The target was the Trm112p-like protein from Nitrososphaerota.

Target sequence: MNKTMIDILACPIDKNHPLELFEIKEKENVVSEGALFCPKCSRFYPIIEEIPIMLPDELRDKKQEIQFLENFKDKLPEKIITKANPWHL

Starting nanobody, numbered sequentially along the chain: EVQLVESGGGLVQPGRSLTLSCAASGFTVEDAVTGWYRQAPGKQRELVAAIVMDYKLYADSVKGRFTISRDNAKNSIYLQMNSLRPEDTALYYCAARALVDGKLRRYWGQGTQVTVSS

The two are predicted to dock like this:
Amino acid sequence: MNKTMIDILACPIDKNHPLELFEIKEKENVVSEGALFCPKCSRFYPIIEEIPIMLPDELRDKKQEIQFLENFKDKLPEKIITKANPWHL
Amino acid sequence: EVQLVESGGGLVQPGRSLTLSCAASGFTVEDAVTGWYRQAPGKQRELVAAIVMDYKLYADSVKGRFTISRDNAKNSIYLQMNSLRPEDTALYYCAARALVDGKLRRYWGQGTQVTVSS
């Protein structure tokens, strides 16, 4: 995800803007792994292979995203890891 | 069965245009993360463009020249490539991340060759 996209992106559920960006892996202005967080509904959206998974809950994979949170629990804030919607550790 | 079938590749001169098409089956493109990747000989596969919901994402190298689009009625995605350069020469893959049987999986097409030569 190009970092300048944060100026445009809104939560797909409640349209809150801006979202908070947390970078895990980056090269130049492109985040290859990370997370977006909506402070209004406390939803997170993983960034995988440069693309934010900004889909409704029913189109997301809980098991895959729990594994994402476990893999990066030391690199993301507690509001994502242990408290976020739609699921957390 | 999930399938992604690309078409529209070919040999073109620099500065010309091509449109790539990708017909999807086995999932709904509107409900997925869809996009185009490319791989030049001896290089790593790189993201060219993607659609997620109503957002379009582009690699910096193609911004302003390439346009990704989606036709939900045809369950297809497209890549309009304008002002083609020799550096755009690559095998272009349609790709998706789609929820199928409760699992979000990565699917690839076979690829379509684009060659830009002076």

All structures and binding outcomes described here were computed, and none was measured.

The first mutant was A50E/Y55E, in the binder's CDR2. A50 had packed against target I51, while Y55 had rested on target I8 and L9 and hydrogen-bonded to the backbone of target A10. The pair was predicted to weaken binding greatly, and the starting design remained the incumbent. No reliable pose emerged, probably because two carboxylates were poor partners for this nonpolar surface.

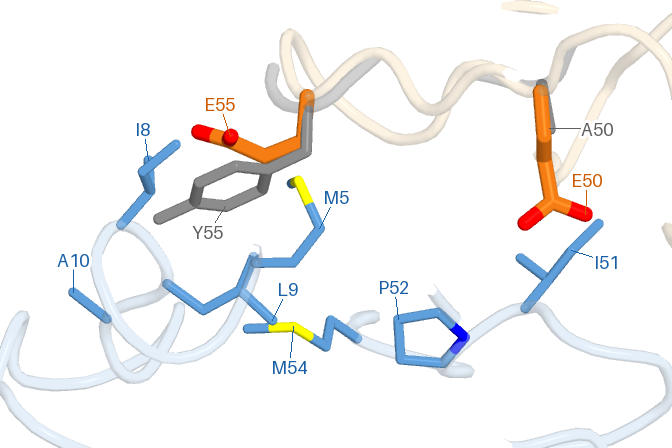
A50E/Y55E is laid onto the earlier pose near target I8, L9, A10 and I51, with old side chains gray, new ones orange and target residues blue. Each close-up shows one of several predicted models, with close polar atoms joined by dashes; the description keeps to bonds found in a majority of the models.

V33K replaced a CDR1 valine that lay against target I51 and L55. Predicted binding weakened sharply, and the complex could not be modelled with confidence. Lysine likely brought a charge where these aliphatic residues could not compensate for its loss of water.

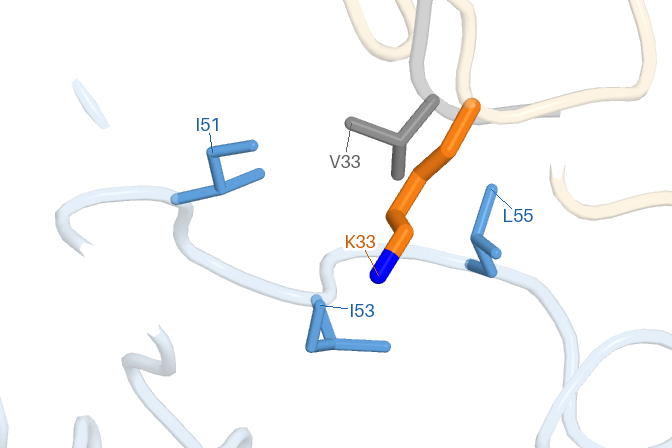
V33K is shown with target I51, I53 and L55.

A50V/M53L altered the alanine beside target I51 and a CDR2 methionine that touched target L55 and P56. This mutant was predicted to weaken binding, and its placement was uncertain. Both substitutions kept a nonpolar side chain, which suggested a problem of shape at one or both sites.

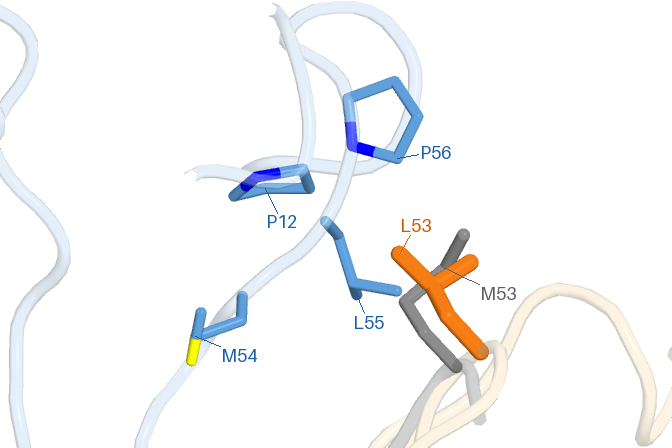
M53L appears beside target P12, M54, L55 and P56.

V33F put an aromatic ring in place of the valine facing target I51 and L55. It was predicted to weaken binding severely and gave no dependable pose. Hydrophobicity alone seemed insufficient here, since the ring was probably too bulky for the space.

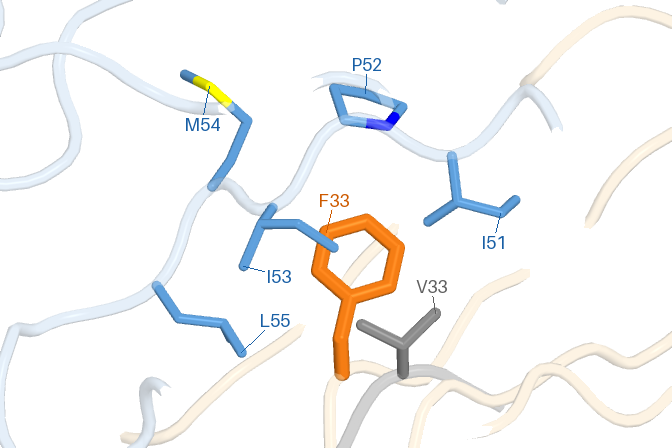
V33F is drawn with target residues I51 through L55.

D31N/L57K/K103R spanned all three CDRs. D31 had packed against target L59 and L57 against target M5, while K103 had only grazed target D61. Modelled binding became much weaker, with no trustworthy pose. Lysine beside the target's methionine was a plausible cause, though its effect could not be separated from the others.

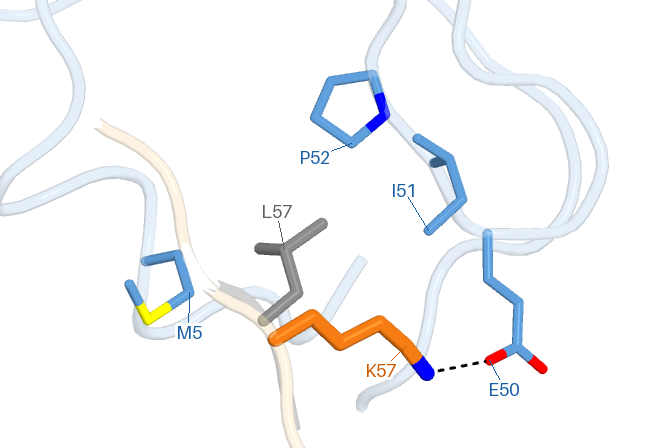
L57K is shown near target M5, E50, I51 and P52.

R97L replaced a CDR3 arginine that formed a salt bridge with target E49. The substitution was predicted to strengthen binding, and this mutant became the incumbent. L97 made only glancing contact with target I53, and binder L99 lost its packing on target D61, so the contacts did not explain the gain. Perhaps leucine was cheaper to bury, while binder R106 still paired with target E49.

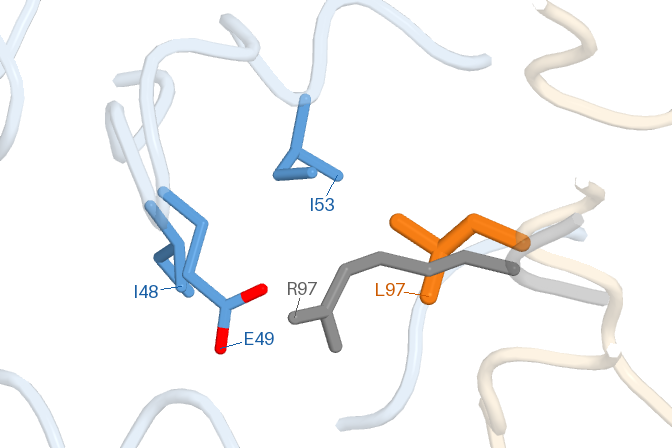
R97L appears with target I48, E49 and I53.

D31F/K103R/L104E changed the aspartate against target L59, the lysine skimming target D61, and a CDR3 leucine that met target D61 through packing and a backbone hydrogen bond. A large weakening of binding was predicted, and no pose was convincing. Glutamate may have been repelled by target D61, although the ring at binder position 31 could also have fitted poorly.

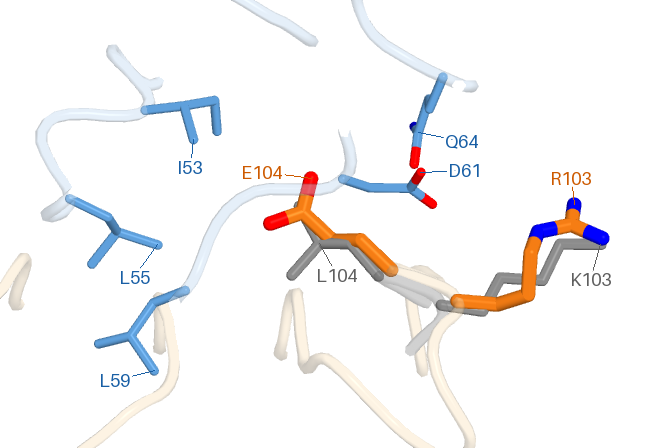
K103R/L104E is shown near target L59, D61 and Q64.

Y55N/K56A/R106K replaced the tyrosine on target I8, L9 and A10, a lysine that brushed target M5, and the arginine paired with target E49. Binding was predicted to weaken substantially. Without a reliable pose, the likeliest explanation was that asparagine could not cover the nonpolar patch beneath the tyrosine ring.

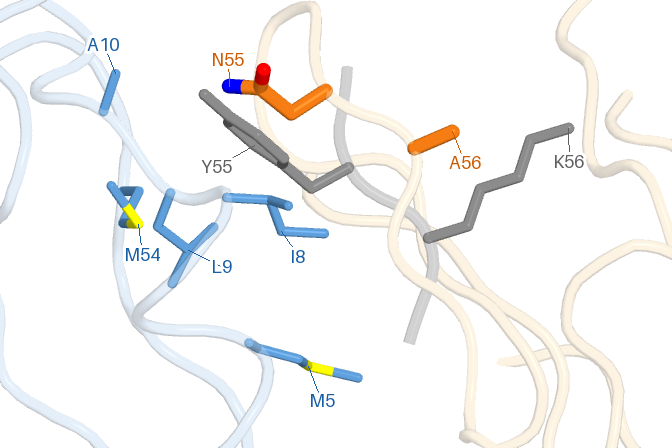
Y55N/K56A is drawn beside target M5, I8, L9 and A10.

M53W/Y55V enlarged the residue on target L55 and P56 and shrank the one on target I8, L9 and A10. Together they were predicted to weaken binding greatly, leaving the binder's position unresolved. Tryptophan may have crowded its site, and valine could supply neither tyrosine's reach nor its hydroxyl.

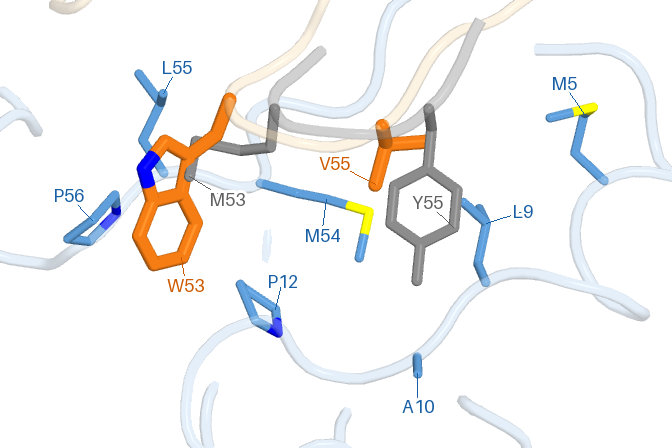
M53W/Y55V appears near target L9, A10, L55 and P56.

V52I/L57M/R106K made three conservative substitutions. In the incumbent, V52 touched target M54, L57 touched target M5 and P52, and R106 paired with target E49. The combination was predicted to strengthen binding greatly and became the incumbent. I52 reached target P52 as well as M54, M57 and K106 kept their predecessors' partners, and binder L99 regained target D61. Better filling of the nonpolar interface likely helped, but this mutant did not isolate any one substitution.

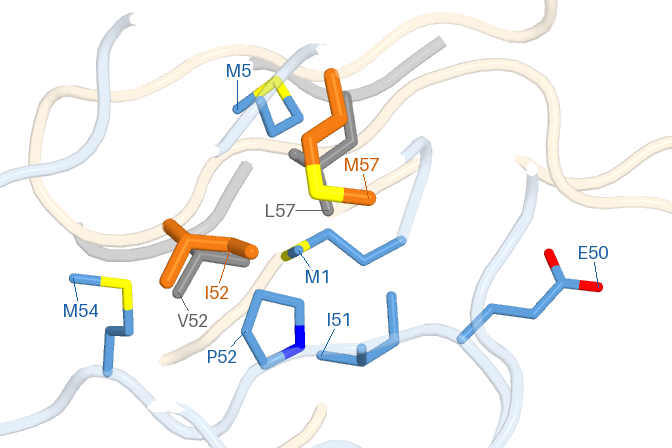
V52I/L57M is shown with target M1, M5, P52 and M54.

M57W/K103H replaced the methionine on target M5 and P52 and the lysine at the edge of target D61. Predicted binding weakened. W57 packed against target N2, M5 and I8 and hydrogen-bonded to target T4, while H103 remained marginal. Binder I52 and M53 also gained contacts, but binder Y55 and D60 lost their hydrogen bonds to target A10 and N2, respectively. The indole may have won its extra packing by disturbing more useful interactions nearby.

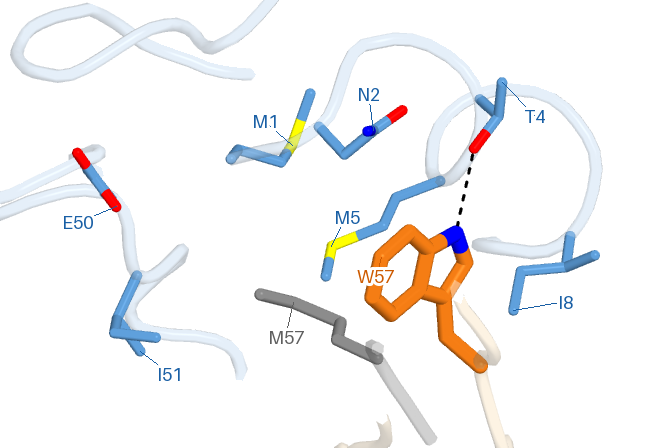
M57W appears among target N2, T4, M5 and I8.

L97R restored the original arginine where leucine lightly touched target I51 and I53. The reversion was predicted to weaken binding sharply, even though the salt bridge to target E49 returned. Leucine had now been favored in two backgrounds, suggesting that the ion pair did not repay the cost of desolvating arginine beside nonpolar residues.

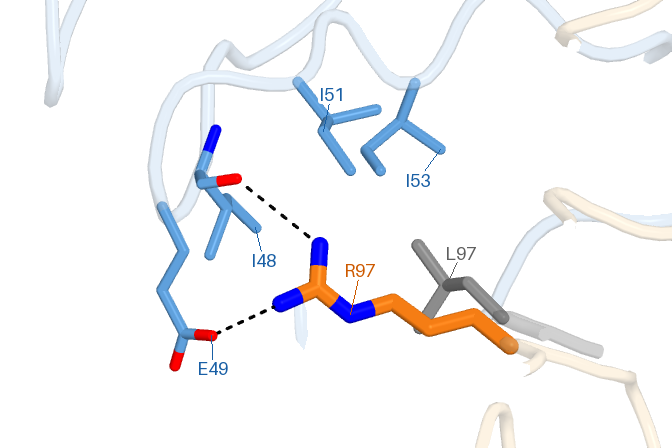
L97R is drawn with target I48, E49, I51 and I53.

L97V shortened the same leucine beside target I51 and I53. Binding was predicted to weaken greatly. Valine retained only a faint contact with target I53, a small change for so large an effect. The position may have needed leucine's length as well as its neutrality, possibly to support the shape of CDR3.

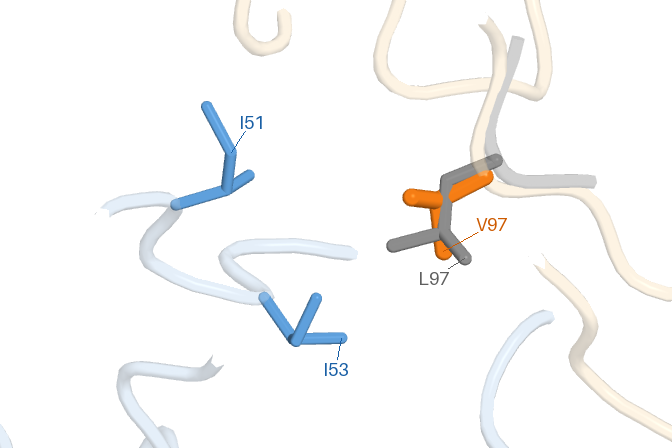
L97V is shown beside target I51 and I53.

I52Y/M57L/L99V altered three packing residues: I52 on target P52 and M54, M57 on target M5 and P52, and L99 on target L59 and D61. Computed binding weakened severely, and no credible pose was found. Tyrosine could have overfilled its site, though the other two substitutions may also have cost packing.

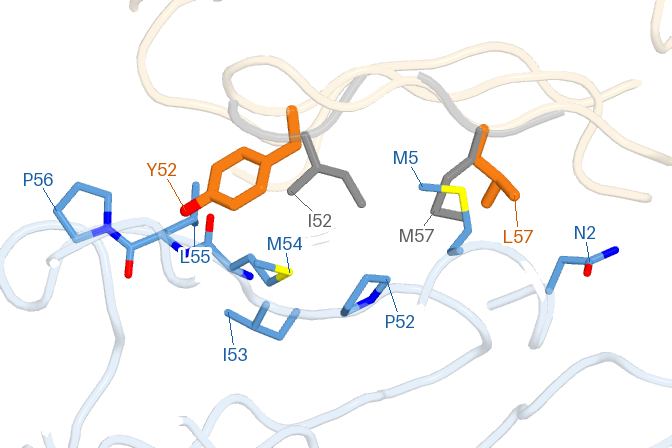
I52Y/M57L is laid onto the earlier pose near target M5, P52 and M54.

G102E added an acidic side chain to a CDR3 glycine that scarcely met target D61. Predicted binding was essentially unchanged, and the incumbent was kept. Glutamate made equally little contact, so it probably pointed into solvent.

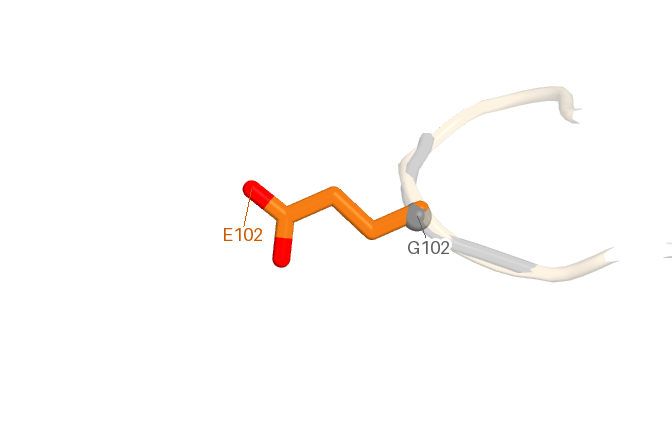
G102E is shown with no target residue close enough to draw.

Y55M/M57F/L99K replaced the tyrosine on target I8, L9 and A10, the methionine on target M5 and P52, and the leucine on target L59 and D61. The set was predicted to weaken binding substantially. M55 packed against target L9 and M54 without the hydrogen bond to target A10, and F57 kept only target M5. K99 lay along target L59 and R60 and hydrogen-bonded to the backbones of target E58 and R60. Those new bonds, likely in competition with water, apparently did not offset the contacts given up.

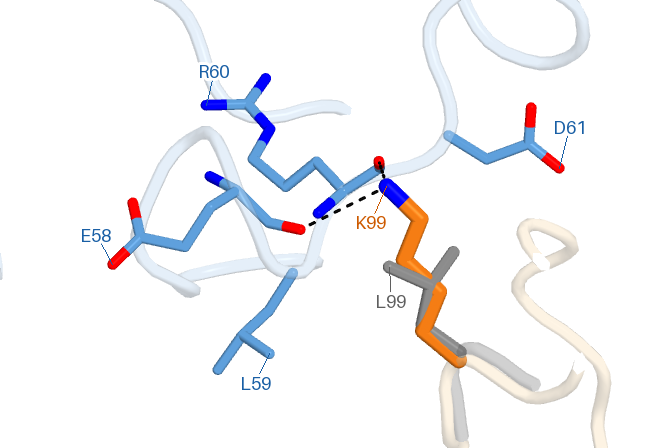
L99K appears with target E58, L59, R60 and D61.

E30S/V33I changed a CDR1 glutamate with no persistent target contact and the valine on target I51 and L55. The pair was predicted to strengthen binding and became the incumbent. S30 still had no steady partner, and I33 kept both of valine's. Binder M57 gained target N2 and lost target P52, while binder I52 lost target M54. Isoleucine plausibly filled a little more space while keeping valine's branching, although removing the charge at binder position 30 may also have mattered.

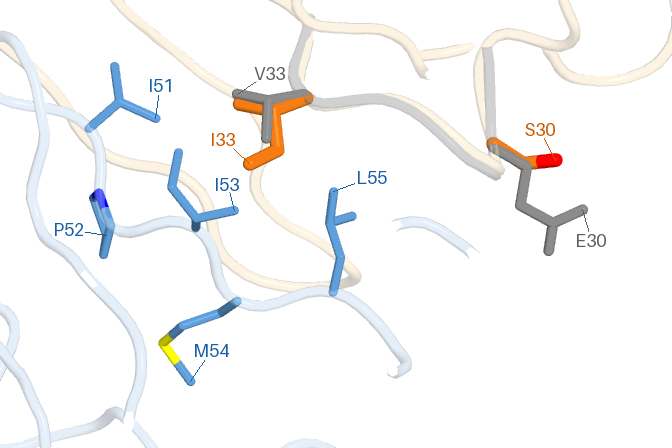
E30S/V33I is drawn with target residues I51 through L55.

M57L returned to leucine where methionine now lay against target M1, N2 and M5. This was predicted to weaken binding. Leucine held target M1 and M5 but not N2, while binder I52 recovered target M54. Methionine's longer, flexible side chain seemed better suited to the target's N-terminus, which suggested that it had contributed to the gain from V52I/L57M/R106K.

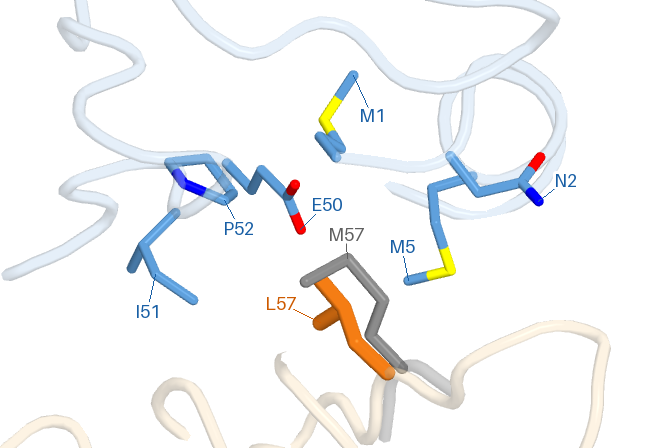
M57L is shown near target M1, N2 and M5.

I33M/Y55V/L104N replaced the isoleucine on target I51 and L55, the tyrosine on target I8, L9 and A10, and the leucine that made backbone hydrogen bonds with target D61 and Q64. Predicted binding weakened greatly, and the binder settled into a different pose. M33 made only light contacts, V55 moved to target P12 and K15, and N104 met target I53. Binder L47 left target I51 for target I8. Changing an anchoring residue in each CDR probably removed too much of what had held the original orientation.

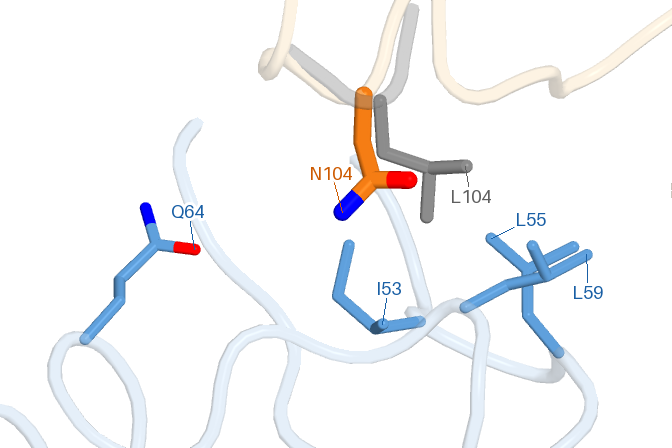
L104N is shown near target I53, L55, L59 and Q64, with the old binder laid onto the new pose.

The best design overall carried E30S/V33I/V52I/L57M/R97L/R106K. These substitutions were predicted to strengthen binding greatly over the start, and the interface was modelled with confidence.

Final sequence: EVQLVESGGGLVQPGRSLTLSCAASGFTVSDAITGWYRQAPGKQRELVAAIIMDYKMYADSVKGRFTISRDNAKNSIYLQMNSLRPEDTALYYCAALALVDGKLRKYWGQGTQVTVSS

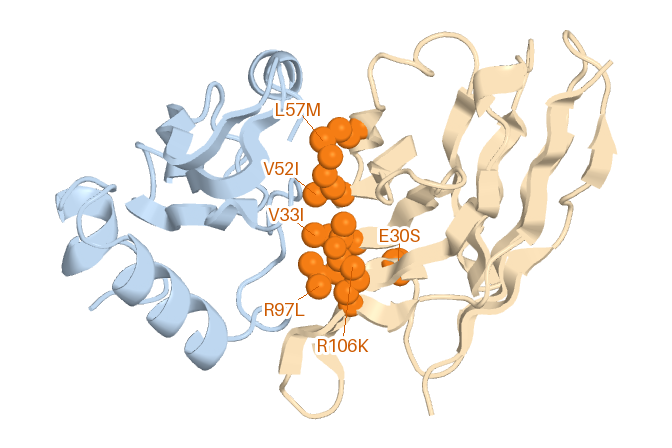
The whole final complex is shown with the target pale blue, the binder pale orange and the side chains that differ from the start as orange spheres.

The predictions favored a binder that covered the target's nonpolar surface with closely sized side chains. Binder I33 lay on target I51 and L55, binder L47 on target I51, binder I52 on target P52, and binder M53 on target L55 and P56. Flexible methionine suited binder position 57, against target M1, N2 and M5. Binder Y55 combined ring packing on target I8 and L9 with a hydrogen bond to the backbone of target A10. Every mutant that replaced it was predicted to bind much more weakly, although none changed it alone.

In CDR3, the predictions preferred leucine to arginine or valine at position 97, despite its sparse contacts. Binder L99 covered target L59, binder L104 made backbone hydrogen bonds with target D61 and Q64, and binder K106 supplied a positive partner for target E49. Framework residues D60 and K63 added hydrogen bonds to target N2 and T4.

The clearest things to avoid were lysine or a bulky ring at binder position 33 and either tested departure from L97. Combined substitutions also argued, less directly, against charges at binder positions 50, 55, 57, 99 and 104 and aromatic rings at 52, 53 and 57. An extra salt bridge or hydrogen bond was no assurance of stronger predicted binding, especially when it came at the expense of a well-fitted nonpolar side chain.